The target is a glutaredoxin domain-containing protein from Rhodosorus marinus.

Target sequence: MAARNTEMIFKDCLRESVVIFCTSSCNSTREVRYELAVAREGIPGVRKSTVVHLDRIRGGRALRKYLVETTNVKSGPIVFIDGKLVGSADEVKRLYRAGELRGMIAEAVRKSRLRRGHSSSVQYDSQLPIVSQDA

Starting minibinder sequence: QLTEEQKKARRAFKRFKEVFEEEAEELESEEEENSGEIAVAISNKNGEELEFYEYKSKNPKNVLPNLKKSKRIKKLIEEAKKEGFEIRIAAL

Predicted starting complex, target first:
Amino acid sequence: MAARNTEMIFKDCLRESVVIFCTSSCNSTREVRYELAVAREGIPGVRKSTVVHLDRIRGGRALRKYLVETTNVKSGPIVFIDGKLVGSADEVKRLYRAGELRGMIAEAVRKSRLRRGHSSSVQYDSQLPIVSQDA
Amino acid sequence: QLTEEQKKARRAFKRFKEVFEEEAEELESEEEENSGEIAVAISNKNGEELEFYEYKSKNPKNVLPNLKKSKRIKKLIEEAKKEGFEIRIAAL
């Protein structure tokens, strides 16, 4: 019951390419936002990171508990890129310093555009050759 | 108990911040459209951040690109780079 609603809220949040779950008092969220902002600069079609303030939304306490239980991230921001857990501030900083963060964001944006039918039509068409023609 | 590196960075950052705020304010419009924050940071050669500042902008999509074209901003970034520092601005 409450777990189903929480899971649906979680899945809705993950429709965005980059999502940060945090509380408004979280000290390390600023660094995460900065590192993601630098890494995404210049990527065509990229959007700002989505920040979900768990202390400000309806059902946020249950979502916070759900996130801690499923990700094992017990403190700090919880970051997802392309619906996949990255971790908290330390993990984001490591990826940023390794130069890997930008590539992860760019891939998330590319996959999002393919789902909306916006990019690389050749590969998209080859994925649905027969069904697309008949339907 | 600041190191010489930290003292130099703080001075460079203070000068940058003053020019940044002056030019950003001139670029702001009276109408807010997609308001947000612009991050300003200075780091050393090892990528260690030494100073950090958030500027609240009414129109970061307009303000930031024009700041990046500014001669004064570019000059200060280049001067900091000659001293071993990287200054970055980014829309949060």

All structures and binding changes here are computed predictions, not measurements.

## Round 1: F52L and L92R

Binder F52, on strand 2, packs against target R30 and Y34, while the C-terminal L92 lies against target R33 and Y34 and hydrogen-bonds through its backbone to R40. With F52L and L92R together, predicted affinity falls sharply. The variant cannot be placed reliably. Losing an aromatic ring or bringing positive charge near target arginines could each be responsible.

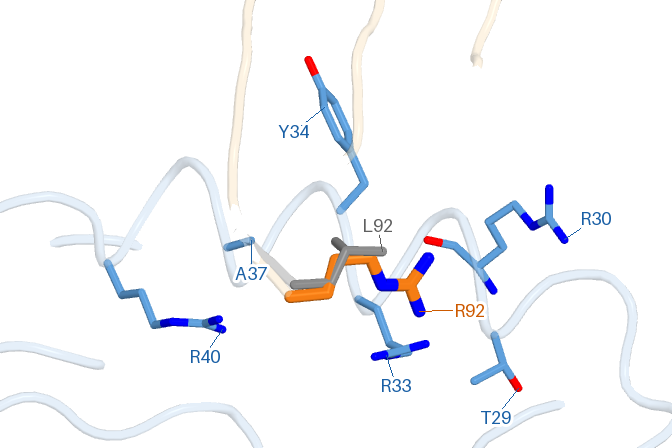
L92R overlaid on the earlier pose near target R33, Y34 and R40, with the old side chain gray, the new one orange and target residues blue. Only one of the repeated predictions is pictured each time, with dashes for its possible hydrogen bonds; a bond that most other predictions lack is treated as absent in the text.

## Round 2: E37Y and A41G

Both mutations are on strand 1, where E37 forms a salt bridge with target R33 and A41 packs against target Y34. The pair is predicted to bind better and becomes the template. Y37 finds no lasting partner and G41 only grazes Y34, but binder E49 now hydrogen-bonds to target Y34 and Y96, packs on Y96, and escapes the like charge of target E31. Removing a methyl group may let the surfaces settle differently, though neither mutation is tested alone.

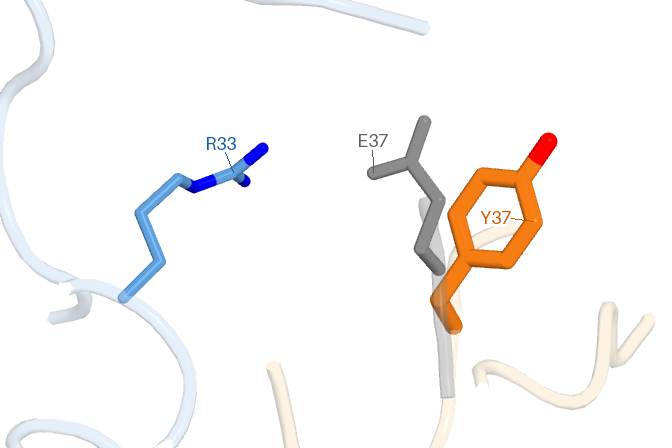
E37Y beside target R33.

## Round 3: K68I and L92Y

K68, on helix 2, packs against target E41 and forms a salt bridge with it; L92 touches target R33 and R40. Introducing K68I and L92Y lowers predicted affinity greatly, leaving no trustworthy pose. Isoleucine cannot pair with a carboxylate, and tyrosine may be too bulky at the terminus, but the two effects cannot be separated.

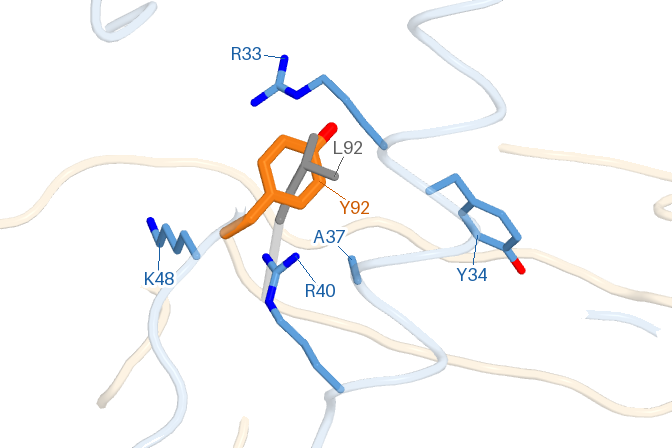
L92Y overlaid on the earlier pose near target R33, Y34 and R40.

## Round 4: N46K

The loop residue N46 makes a backbone hydrogen bond to target R97. As lysine, it is predicted to destabilize the complex severely. K46 hardly reaches R97, and binder F52, K68 and A91 lose contacts elsewhere. Repulsion between lysine and arginine may displace the loop and shift the whole binder.

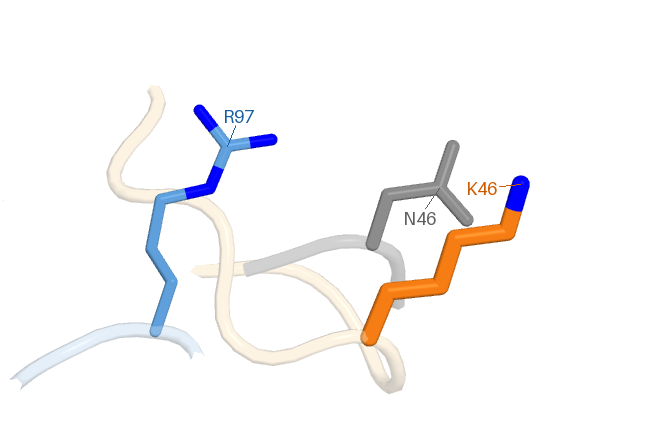
N46K beside target R97.

## Round 5: P65K

P65 sits in helix 2 and has no persistent contact with the target. Predicted affinity is much lower with lysine here. K65 makes no steady contact either, and the backbone hydrogen bond from binder F52 to target R30 disappears. The contacts hardly explain so large a loss; perhaps proline helps set the helix's geometry.

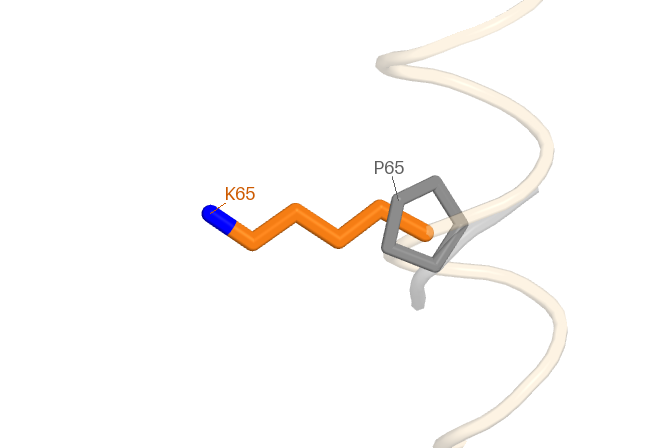
P65K, with no target residue close enough to show.

## Round 6: R88F

On strand 3, R88 packs against target V38. The phenylalanine variant is predicted to bind far worse, and its position on the target is uncertain. Although valine is a hydrophobic partner, a rigid ring may not fit where a flexible chain does.

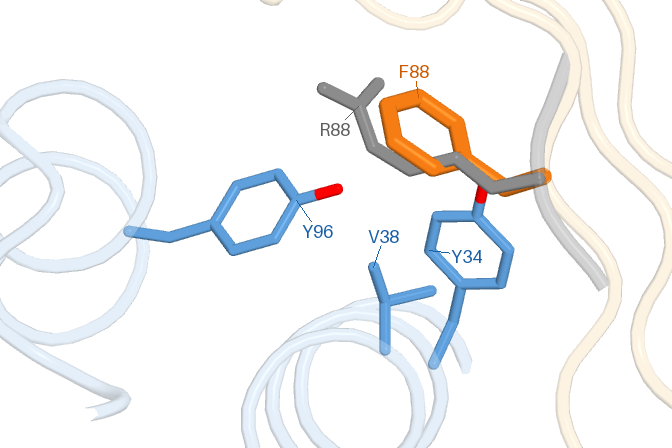
R88F overlaid on the earlier pose near target Y34, V38 and Y96.

## Round 7: R88K

The same arginine, resting on target V38, now becomes lysine. Predicted affinity rises, and R88K joins the template. K88 still packs against V38, so the contacts offer no clear explanation. Lysine keeps the charge and flexible stem, and its smaller tip may be easier to accommodate than guanidinium or a ring.

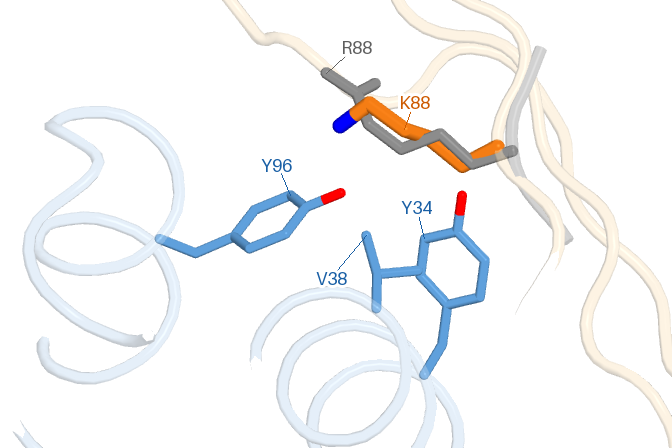
R88K near target Y34, V38 and Y96.

## Round 8: E48F

Binder E48, in a loop, only brushes target R97. With phenylalanine, predicted affinity is essentially unchanged, and the template keeps E48. The ring does pack against R97, but this may merely compensate for losing a favorable negative charge near the arginine.

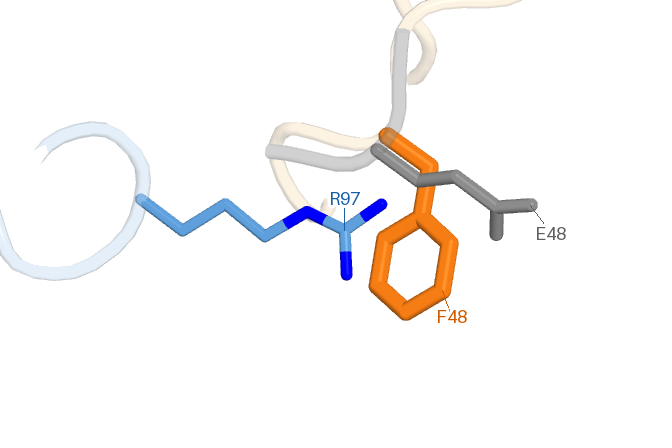
E48F beside target R97.

## Round 9: V40S and L64F

Binder V40, on strand 1, lightly touches target Y34, and L64, on helix 2, lightly touches target E41. Combining V40S and L64F decreases predicted affinity steeply. S40 remains marginal, F64 packs against E41, and binder G41 gains a backbone hydrogen bond to Y34. However, binder E49 loses its packing on Y34 and its hold on Y96. Either a weakened strand or the added ring could shift the binder away from these tyrosines.

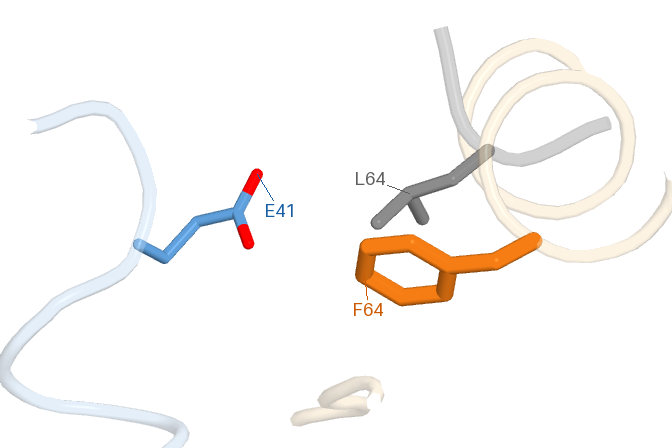
L64F beside target E41.

## Round 10: G41M

Binder G41 makes only glancing contact with target Y34. Methionine here is predicted to destabilize the complex greatly, and no dependable pose emerges. Since alanine and glycine both give workable models, there is probably room for only a very small residue against the tyrosine.

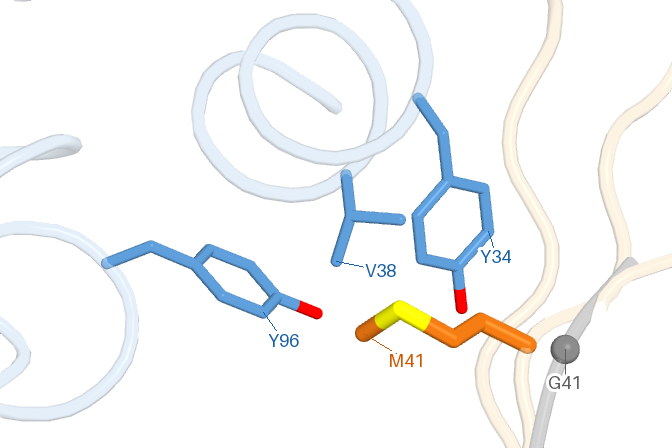
G41M overlaid on the earlier pose near target Y34, V38 and Y96.

## Round 11: E54D and K68N

E54, on strand 2, forms a salt bridge with target R30, and K68 forms one with target E41. With E54D and K68N, the design is predicted to bind much worse. D54 retains its bridge, but N68 scarcely reaches E41, and binder E49 loses its hydrogen bonds to target Y34 and Y96. The missing lysine charge is a plausible cause, though the shorter aspartate could also pull the binder out of position.

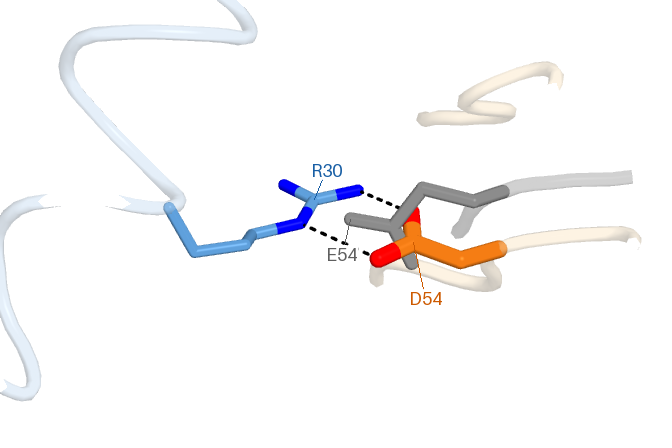
E54D beside target R30.

## Round 12: E54G

Here E54, the salt-bridge partner of target R30, changes alone to glycine. Predicted affinity falls a long way, and the pose is no longer well defined. Glycine removes the charge pairing and also favors strands poorly, so both the interface and the binder's sheet may suffer.

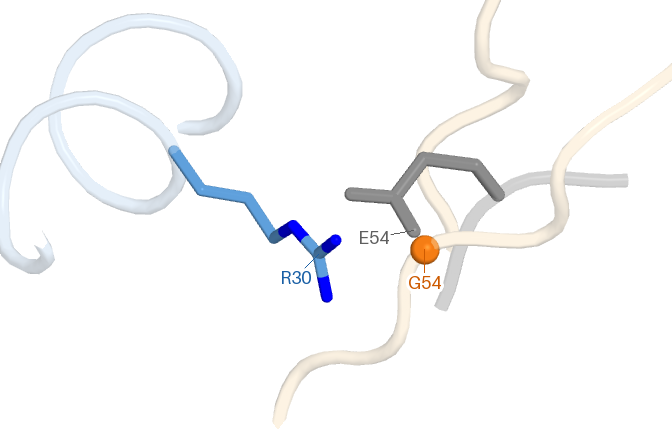
E54G beside target R30.

## Round 13: I42T and L92K

I42, on strand 1, just reaches target Y34, while L92 packs against target R33 and bonds through its backbone to R40. For I42T with L92K, predicted affinity is far lower, with no reliable placement. Threonine may weaken the binder's own packing, and lysine may be repelled by the arginines. Every replacement of L92 so far has come with a second mutation, so its share remains uncertain.

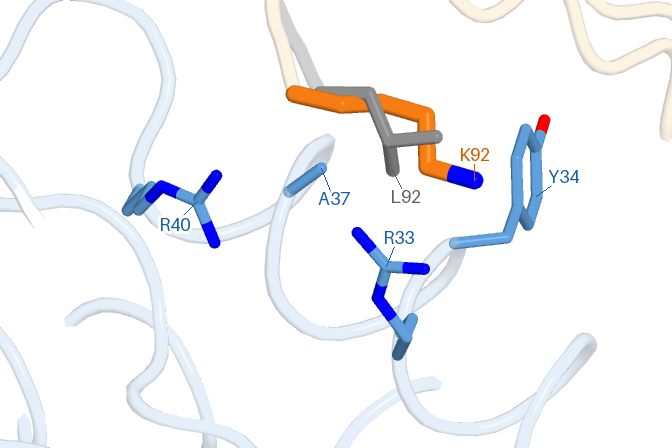
L92K overlaid on the earlier pose near target R33, Y34 and R40.

## Round 14: E49Q

The loop residue E49 packs against target Y34 and Y96 and hydrogen-bonds to both. Changing it to glutamine brings a large decrease in predicted affinity. Q49 keeps only the packing on Y34, while binder F52, A90 and A91 lose contacts with target R30 or E41. The amide seems a poor substitute for the carboxylate as a partner for tyrosine hydroxyls.

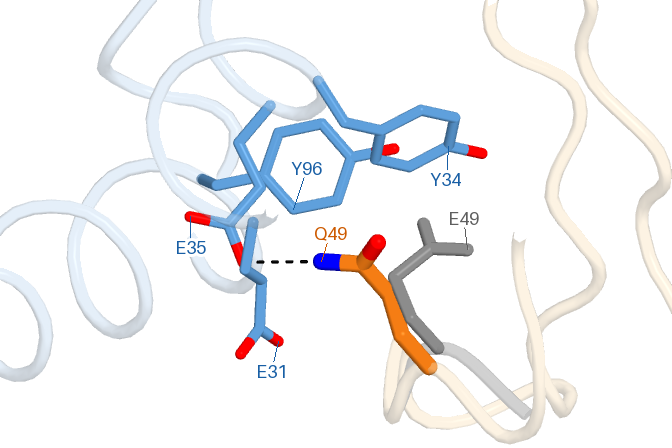
E49Q among target E31, Y34, E35 and Y96.

## Round 15: E49I

Next, isoleucine replaces the same glutamate, which engages both target tyrosines. This mutation is predicted to stabilize the complex and is carried forward. I49 packs against target E31, Y34, E35 and Y96. Hydrogen bonds are evidently dispensable here if broader nonpolar packing replaces them, whereas glutamine provides neither. Removing a negative charge near two glutamates may help, but cannot suffice, since glutamine does that too.

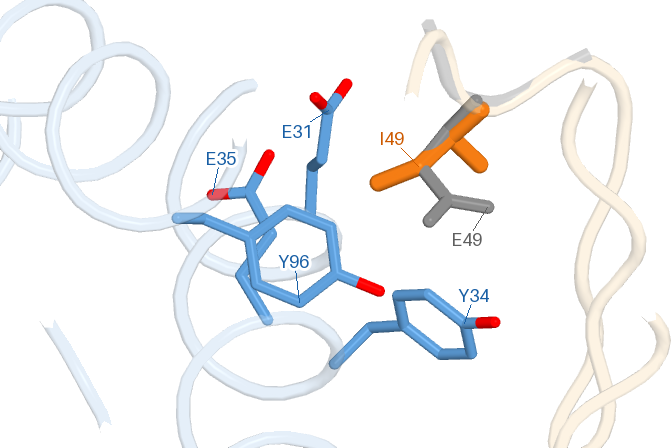
E49I among target E31, Y34, E35 and Y96.

## Round 16: F52R and E54W

F52 packs against target R30, E31 and Y34 and makes a backbone hydrogen bond to R30; E54 packs on R30 and pairs with its charge. F52R with E54W is predicted to bind far worse. R52 keeps the packing partners but loses the hydrogen bond, and W54 lies against target R30 and R33 without a salt bridge. Together they make this strand more positive, which probably suits the arginines poorly.

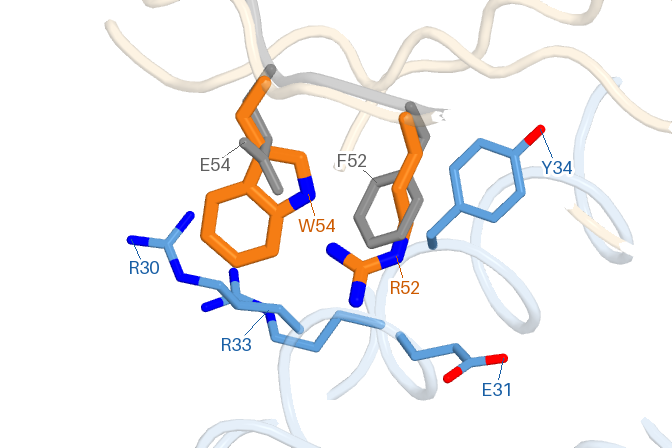
F52R and E54W near target R30, E31, R33 and Y34.

## Round 17: L64Y

L64, at the fringe of target E41, becomes tyrosine. Predicted affinity decreases, so the template keeps leucine. Y64 hydrogen-bonds to E41 and binder G41 gains a backbone bond to target Y34, but F52 loses its bond to R30 and its packing on Y34, and K68 no longer packs on E41. As in round 9, a ring here may tilt the binder, costing more than it adds.

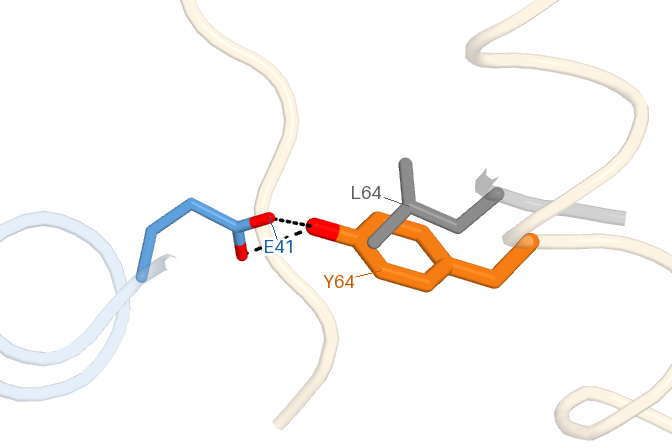
L64Y beside target E41.

## The final design

The best design is that of round 15, carrying E37Y, A41G, E49I and R88K. Its predicted affinity is much higher than that of the starting binder, and its interface is modelled with confidence.

Final sequence: QLTEEQKKARRAFKRFKEVFEEEAEELESEEEENSGYIAVGISNKNGEILEFYEYKSKNPKNVLPNLKKSKRIKKLIEEAKKEGFEIKIAAL

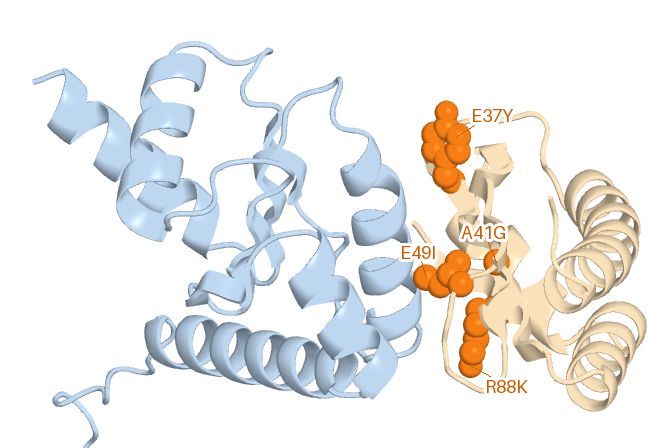
The final complex, with the target pale blue, the binder pale orange and the side chains that differ from the start as orange spheres.

## What this target wants

The predictions favor nonpolar packing around target Y34, supplied by binder A39, F52 and I49, with the isoleucine also reaching target Y96. Binder position 41 should stay very small. Complementary charges flank this center: binder E54 pairs with target R30, and K68 with target E41. The starting salt bridge to target R33 appears expendable.

Along the binder's last strand, flexible K88 and small A90 cover target V38, with A90 also touching A37 and E41. The backbones of binder A91 and L92 hold target R40, and that of N46 holds target R97. Binder P65 is worth keeping despite making no steady contact.

The predictions disfavor positive charge at binder position 46, bulk at 41, rings at 64 and 88, glutamine at 49 and glycine at 54. They also argue against replacing F52, K68 or L92, though that evidence comes only from paired mutations. An added contact is of little use if it disturbs those already in place.